# Design review: a minibinder for a DUF1871 family protein

The starting design is a helical minibinder of 66 residues that sits against a patch of loops and adjoining helices on a DUF1871 family protein from Chengkuizengella. All structures and binding effects described here are computed, and none has been measured.

Target sequence: MDKKLNILTEIINEWDPANLFPDAPENEYGSEISSIIEILYNVNTPTELAREIQSIFNKAFSWDFNEDHFIIISNKIWSQMK

Starting design: MGFEEVLEILREHKGTLRPSVIVKFLRELEEDVPEEYRPKIDKIIEQIKMGLLTEDEIEEKIKELQ

Modelled complex:
């Protein structure tokens, strides 16, 4: 199992931006996590990563999440995975 | 959140809501309605989690609770 997948899943599930747990299964955000992994190699700053994560989640849920949360979660991902 | 607000969300976002999001709204509904509704809403939630209901069926079940 990919270390990056495990780390990211823990971070995203703890964050739970749509408040889906505990009802949702552990892999609920799996599609969004895979999308983040695909772009993680190509982003150069936490701000760029935050914008990509925002785009991924806004598309997945058809609504706009609080923009302030994306930079916070991006910095956490960056510190643990870059 | 009340019954009409949940129904409006289902109609407005038809075809775009994942089941886990619908369950989230039903849990919020449970917080705001009389306790006697909770077993019926719980049953709907369990059926959604098992993949037994379409969005149209979910909407109809919620309407029937009113």

The binder's second helix supplies most of the interface. Its Ser20 lies against target Leu20 and hydrogen-bonds to target Glu28, while its Val21 meets the target's aromatic Phe61 and Trp63. Further along, binder Val23 touches target Asp23, and binder Lys24 stretches across target Ala18, Asn19 and Leu20.

Charged contacts flank this core. On one side, Arg18 in a binder loop forms salt bridges with target Glu28 and Glu32, hydrogen-bonds to the Glu28 backbone and rests on Phe61. On the other, binder Arg27 and Lys49 pair with target Asp23. Each variant is compared with the best design so far, called the template.

## 1. Arginine in place of Ser20

Arginine in place of binder Ser20 is predicted to impair binding severely. Serine fits against target Leu20 and hydrogen-bonds to Glu28, whereas the variant cannot be placed reliably on the target. Although arginine could in principle pair with a glutamate, its long, charged side chain probably fits this spot poorly.

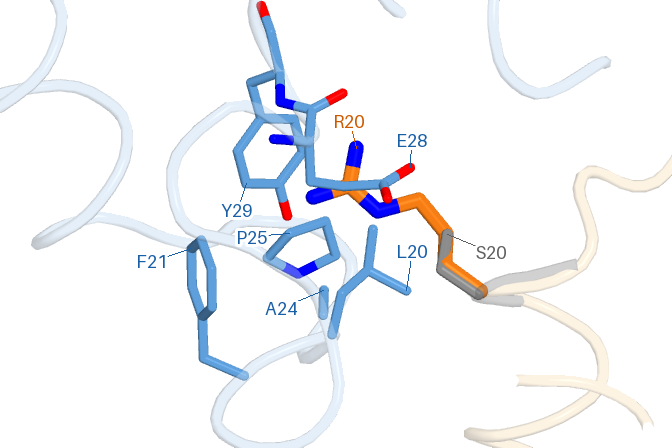
Arginine in place of Ser20, overlaid on the template's pose, with the old side chain gray, the new one orange and target residues including Leu20, Pro25 and Glu28 blue. Each close-up shows one of several predicted models, with close polar atoms joined by dashes; the description keeps to bonds found in a majority of the models.

## 2. Tyrosine in place of Ser20

With tyrosine in place of binder Ser20, the modelled interface improves. The hydrogen bond to target Glu28 and the contact with target Leu20 are gone, but the new side chain lies across target Asp23, Ala24, Pro25 and Glu28. A flat ring suits the nonpolar surfaces of alanine and proline, and this broader packing plausibly outweighs the lost bond. The variant becomes the template.

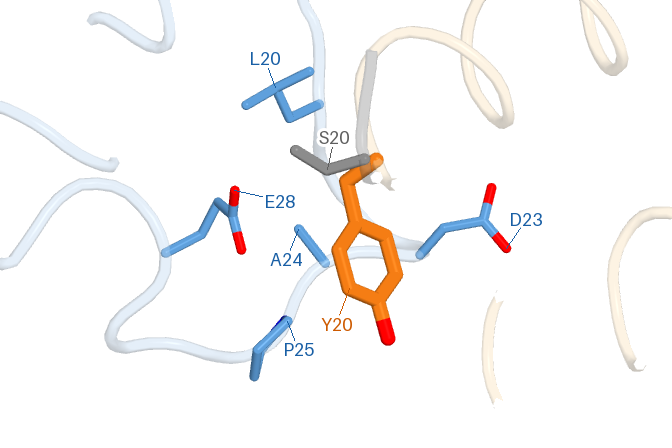
Tyrosine in place of Ser20, with target Leu20, Asp23, Ala24, Pro25 and Glu28.

## 3. Asparagine in place of Arg27

Asparagine in place of binder Arg27 gives a much poorer predicted binder. Arginine, on the second helix, both leans on target Asp23 and forms a salt bridge with it, while the shorter, neutral asparagine offers only a hydrogen bond. This suggests that a polar contact alone cannot replace arginine's charge and reach.

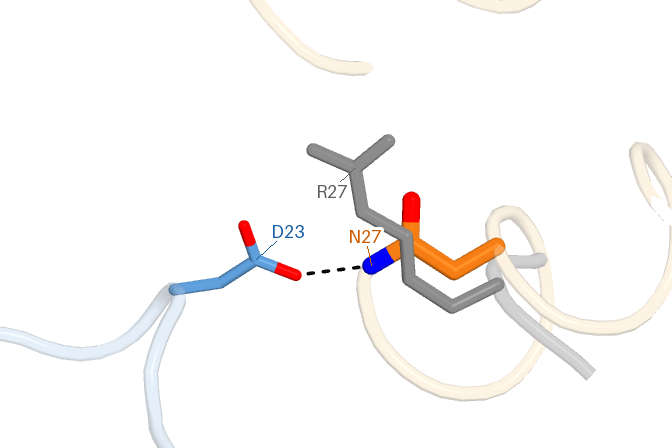
Asparagine in place of Arg27, beside target Asp23.

## 4. Histidine in place of Thr16, tryptophan in place of Arg18

Histidine in place of binder Thr16, combined with tryptophan in place of Arg18, is computed to be highly unfavorable. Of these loop residues, Thr16 only grazes target Ser62, but Arg18 engages target Glu28, Glu32 and Phe61. The variant has no dependable bound arrangement. Tryptophan's inability to form salt bridges is a likely cause, though the effects of the two edits cannot be separated.

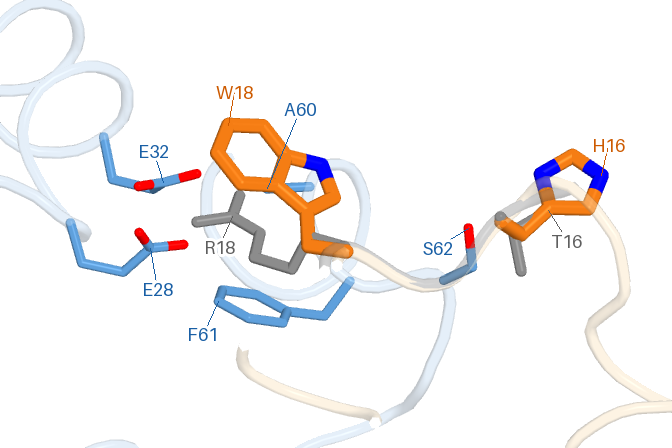
Histidine in place of Thr16 and tryptophan in place of Arg18, overlaid on the template's pose near target Glu28, Glu32, Phe61 and Ser62.

## 5. Glutamate in place of Val21

The modelled interface deteriorates sharply with glutamate in place of binder Val21. Valine presents a small hydrophobic surface to target Phe61 and Trp63, and after the edit the binder's position becomes uncertain. Burying a carboxylate against aromatic rings is probably costly, since it sheds water without gaining a charged partner.

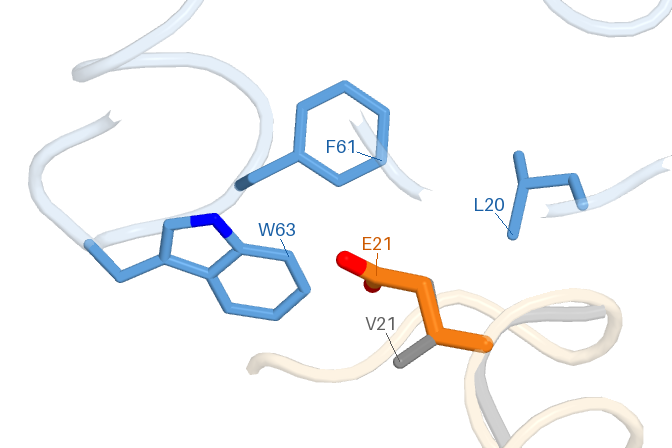
Glutamate in place of Val21, superimposed on the template's pose beside target Leu20, Phe61 and Trp63.

## 6. Isoleucine in place of Val21

Isoleucine in place of binder Val21 is predicted to impair binding greatly. Valine's fit against target Phe61 and Trp63 gives way to an unresolved binding mode. Isoleucine is also hydrophobic and branched, and is larger by just one methylene group, so this position appears to depend on exact size and shape as well as nonpolar character.

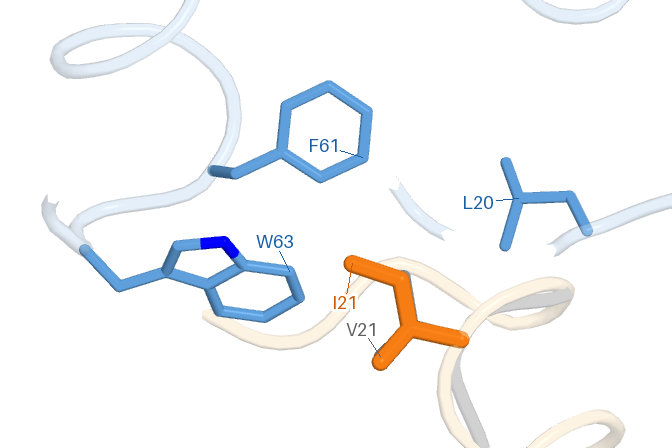
Isoleucine in place of Val21, overlaid on the template's pose with target Leu20, Phe61 and Trp63.

## 7. Leucine in place of Tyr20

The variant with leucine in place of binder Tyr20 is a poorer predicted binder. Leucine reaches the same target residues as tyrosine, namely Asp23, Ala24, Pro25 and Glu28, so the contacts alone do not explain the loss. A branched aliphatic group may match this surface less closely than a flat ring.

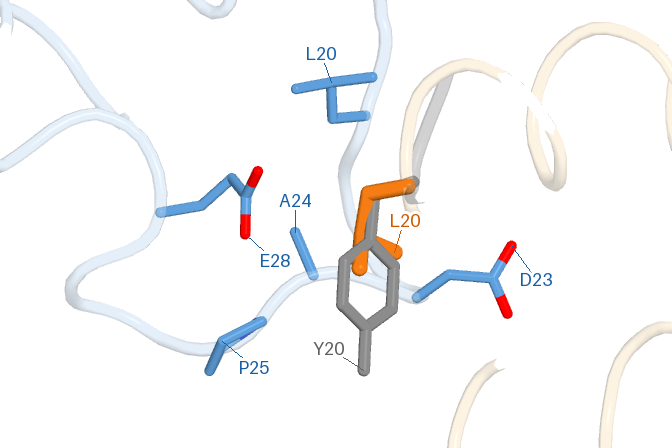
Leucine in place of Tyr20, among target Leu20, Asp23, Ala24, Pro25 and Glu28.

## 8. Methionine in place of His13, leucine in place of Thr16

Together, methionine in place of binder His13 and leucine in place of Thr16 are predicted to improve binding. His13, on the first helix, only brushes target Ser62, whereas the flexible methionine settles against it. Leu16 stays as marginal to Ser62 as threonine was. The closer contact at position 13 could account for the gain, but neither edit is tested alone. Both join Tyr20 in the template.

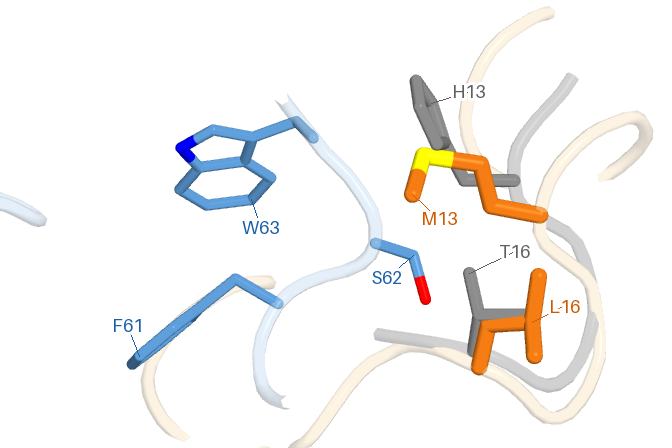
Methionine in place of His13 and leucine in place of Thr16, near target Phe61, Ser62 and Trp63.

## 9. Valine in place of Tyr20

Valine in place of binder Tyr20 is computed to be strongly unfavorable. It keeps contact with target Ala24 and Glu28 and picks up Leu20, but no longer reaches Asp23 or Pro25. Elsewhere, binder Val21 loses target Trp63 and binder Lys24 loses target Leu20. The short side chain seems to cover too little of the loop, and may also change how the helix sits.

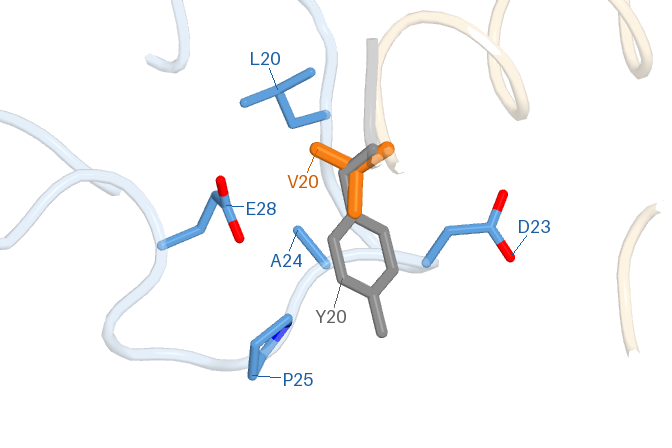
Valine in place of Tyr20, with target Leu20, Asp23, Ala24, Pro25 and Glu28.

## 10. Asparagine in place of Glu8

Asparagine in place of binder Glu8 leaves predicted binding essentially unchanged. Neither side chain at this first-helix position makes a lasting contact with the target, which is consistent with the lost charge mattering little. The template keeps Glu8.

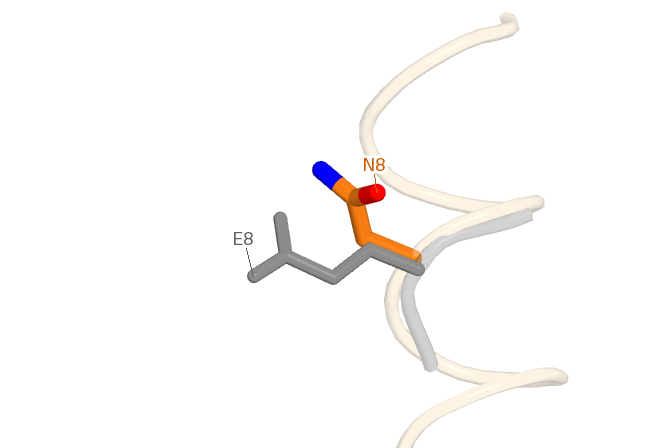
Asparagine in place of Glu8, with no target residue near enough to be shown.

## 11. Histidines in place of Arg27 and Lys49

With histidine in place of both binder Arg27 and Lys49, the modelled interface deteriorates badly. The original side chains converge from the second and third helices to form salt bridges with target Asp23, and the variant finds no convincing placement. Histidine is shorter and mostly uncharged at neutral pH, so it probably cannot sustain that pairing. How much of the loss belongs to each edit is unknown.

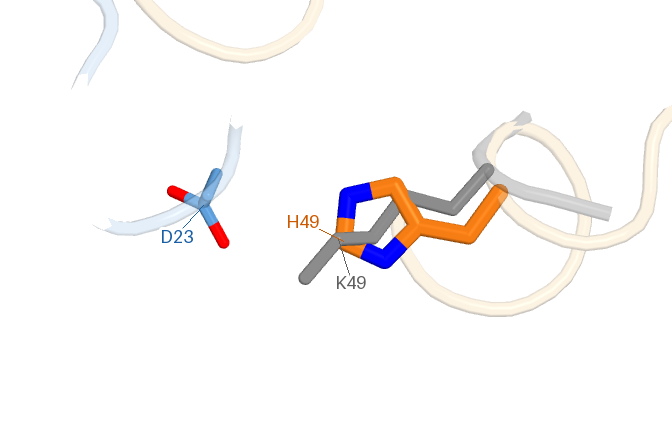
Histidine in place of Lys49, superimposed on the template's pose beside target Asp23.

## 12. Serine in place of Tyr20

Putting serine back in place of binder Tyr20 yields a far poorer predicted binder. The ring that covers target Asp23, Ala24, Pro25 and Glu28 is removed, and no well-defined complex emerges. Serine does have a modelled fit in the starting design, and the contacts do not explain this difference. Met13 and Leu16 evidently cannot make up for the missing tyrosine.

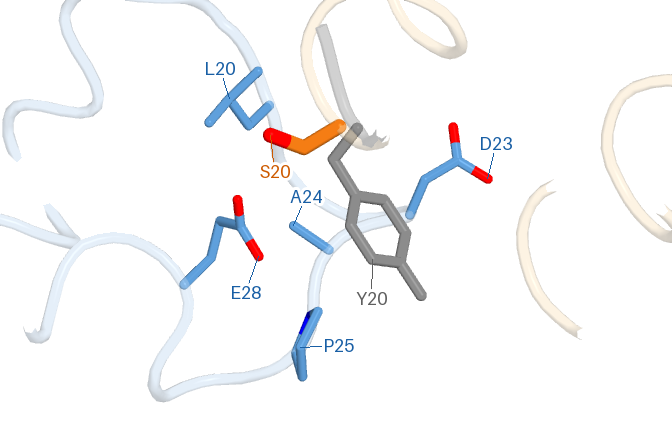
Serine in place of Tyr20, overlaid on the template's pose with target Leu20, Asp23, Ala24, Pro25 and Glu28.

## 13. Lysine in place of Met13, proline in place of Lys24

Lysine in place of binder Met13, along with proline in place of Lys24, is predicted to impair binding heavily. In the template, Met13 meets target Ser62 and Lys24 runs along target Ala18, Asn19 and Leu20, but the variant's docking is too uncertain to assign contacts. Proline lacks a backbone amide hydrogen and may distort the second helix. The new charge at position 13 could contribute as well.

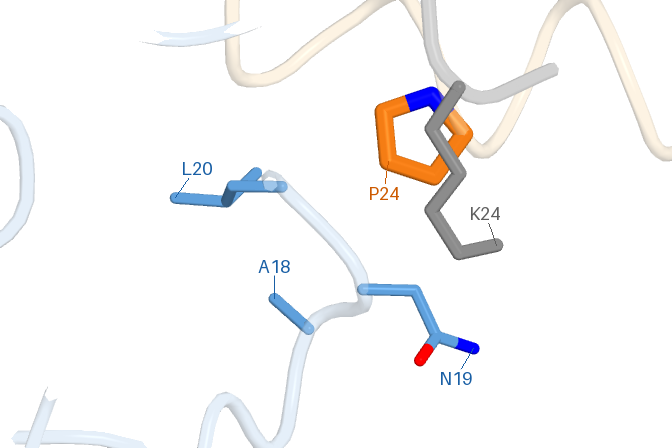
Proline in place of Lys24, near target Ala18, Asn19 and Leu20.

## 14. Arginine in place of Lys24

Arginine in place of binder Lys24 is computed to be about neutral. It stays against target Ala18 and Asn19, adds a hydrogen bond to the Ala18 backbone and gives up contact with Leu20. The gain and loss may offset each other, leaving either long, basic side chain acceptable. Lys24 remains in the template.

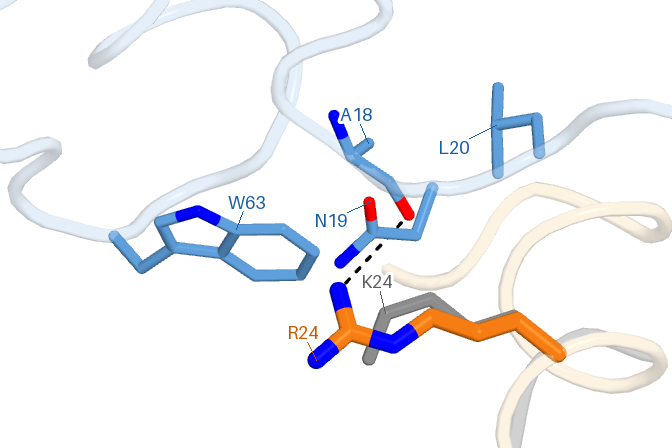
Arginine in place of Lys24, with target Ala18, Asn19, Leu20 and Trp63.

## 15. Tryptophan in place of Tyr20

Tryptophan in place of binder Tyr20 makes a much poorer predicted binder. It contacts target Asp23, Ala24, Pro25 and Glu28 just as tyrosine does, so no lost partner accounts for the drop. The bulkier double ring may sit awkwardly, or tyrosine's hydroxyl may matter, but aromatic character alone appears insufficient.

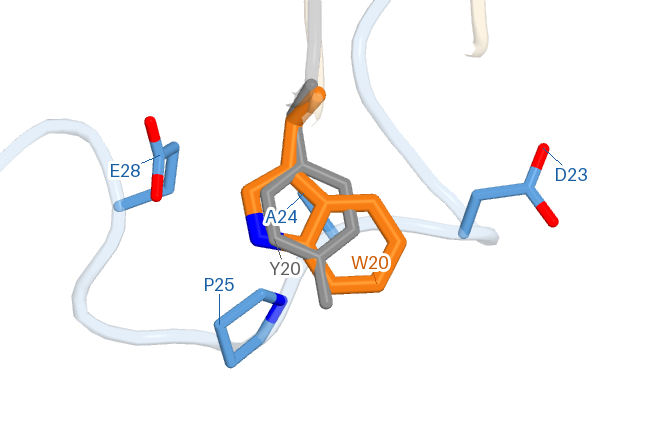
Tryptophan in place of Tyr20, against target Asp23, Ala24, Pro25 and Glu28.

## 16. Phenylalanine in place of Arg27

Phenylalanine in place of binder Arg27 is computed to be very unfavorable. The edit removes the arginine's salt bridge to target Asp23, and the binder no longer adopts a trustworthy orientation. A nonpolar ring offers little to a carboxylate. Taken with the asparagine variant, this points to a need for a long, positively charged side chain.

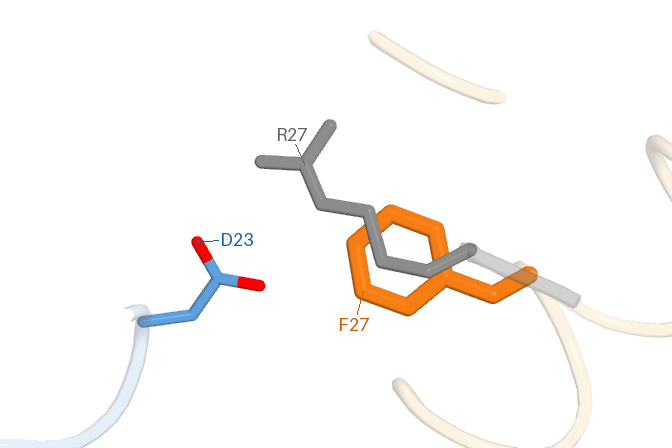
Phenylalanine in place of Arg27, overlaid on the template's pose next to target Asp23.

## 17. Tyrosine in place of Phe25

The modelled interface improves with tyrosine in place of binder Phe25. Phenylalanine, on the second helix, only skims target Trp63, and tyrosine has no persistent target contact. Binder Val21 also loses target Trp63, while binder Lys24 loses target Ala18 and Leu20. These changes do not explain the gain, though the added hydroxyl might suit a partly exposed position or subtly reseat the helix. Tyr25 is carried into the template.

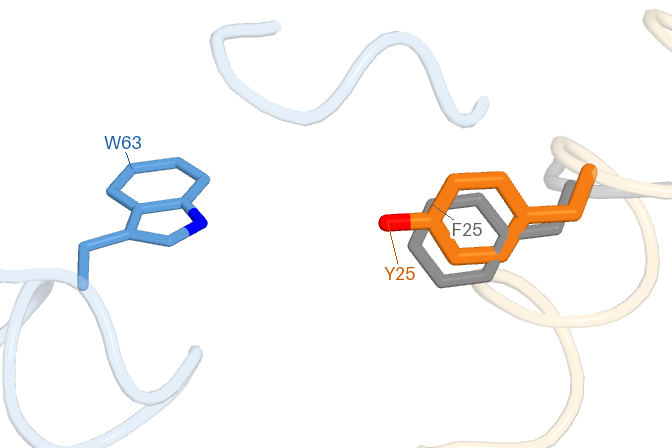
Tyrosine in place of Phe25, shown with target Trp63.

## 18. Valine in place of Ile45

With valine in place of binder Ile45, predicted binding stays about the same. Both residues make only glancing contact with target Asp23 from the third helix, so trimming the side chain seems to remove little from the interface. The template retains Ile45.

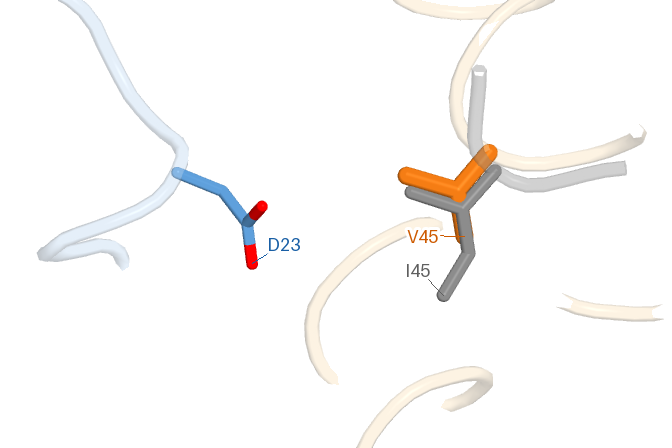
Valine in place of Ile45, near target Asp23.

## 19. Threonine in place of Val21

Threonine in place of binder Val21 is predicted to impair binding severely. Valine rests on target Phe61 in this template, whereas the variant has no reliable binding mode. Threonine has nearly the same shape but exchanges a methyl group for a hydroxyl, which suggests that polarity is poorly tolerated here even when the size matches. Val21 stays.

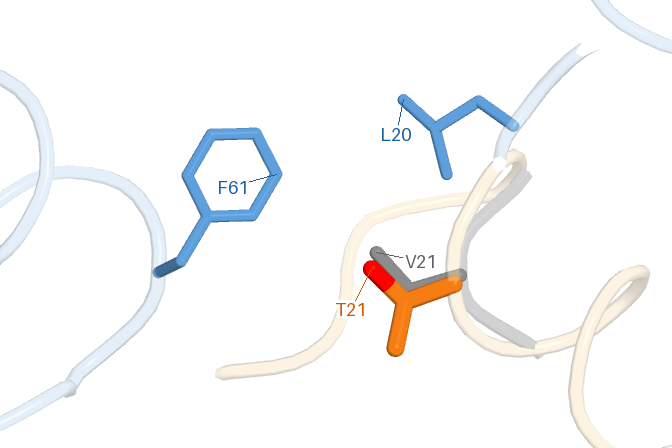
Threonine in place of Val21, superimposed on the template's pose with target Leu20 and Phe61.

## The final design and what the target wants

The best design is variant 17, which carries methionine in place of His13, leucine in place of Thr16, and tyrosines in place of Ser20 and Phe25. It is a far better predicted binder than the starting design, and its interface is modelled with confidence.

Final design: MGFEEVLEILREMKGLLRPYVIVKYLRELEEDVPEEYRPKIDKIIEQIKMGLLTEDEIEEKIKELQ

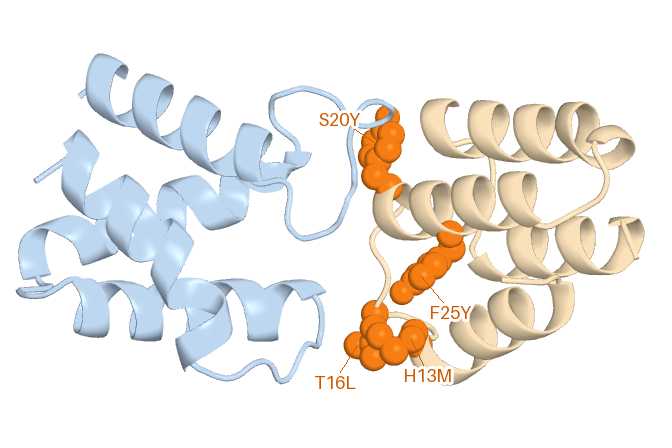
The whole final complex, with the target pale blue, the binder pale orange and the side chains that differ from the start as orange spheres.

The predictions favor long, positively charged side chains facing the target's acidic residues. Binder Arg18 serves target Glu28 and Glu32, while binder Arg27 and Lys49 pair with target Asp23, with binder Val23 packed alongside. The evidence is most direct for Arg27, since Arg18 and Lys49 are changed only in combination with other edits.

Between these charges, the predictions favor a closely matched core. Tyrosine is the best residue tried at binder position 20, where it covers target Asp23, Ala24, Pro25 and Glu28. Leucine does worse there, and serine, valine, arginine and tryptophan are also disfavored. Binder position 21, against target Phe61, favors small, nonpolar valine over the larger, polar and charged alternatives tried.

The margins allow more freedom. Lysine or arginine serves at binder position 24, Met13 with Leu16 helps as a pair, Tyr25 helps without a steady target contact, and the edits at positions 8 and 45 make little difference. The predictions argue against neutralizing the basic residues that form salt bridges, replacing Tyr20 or Val21 even with close chemical relatives, and, less certainly, putting proline in the second helix.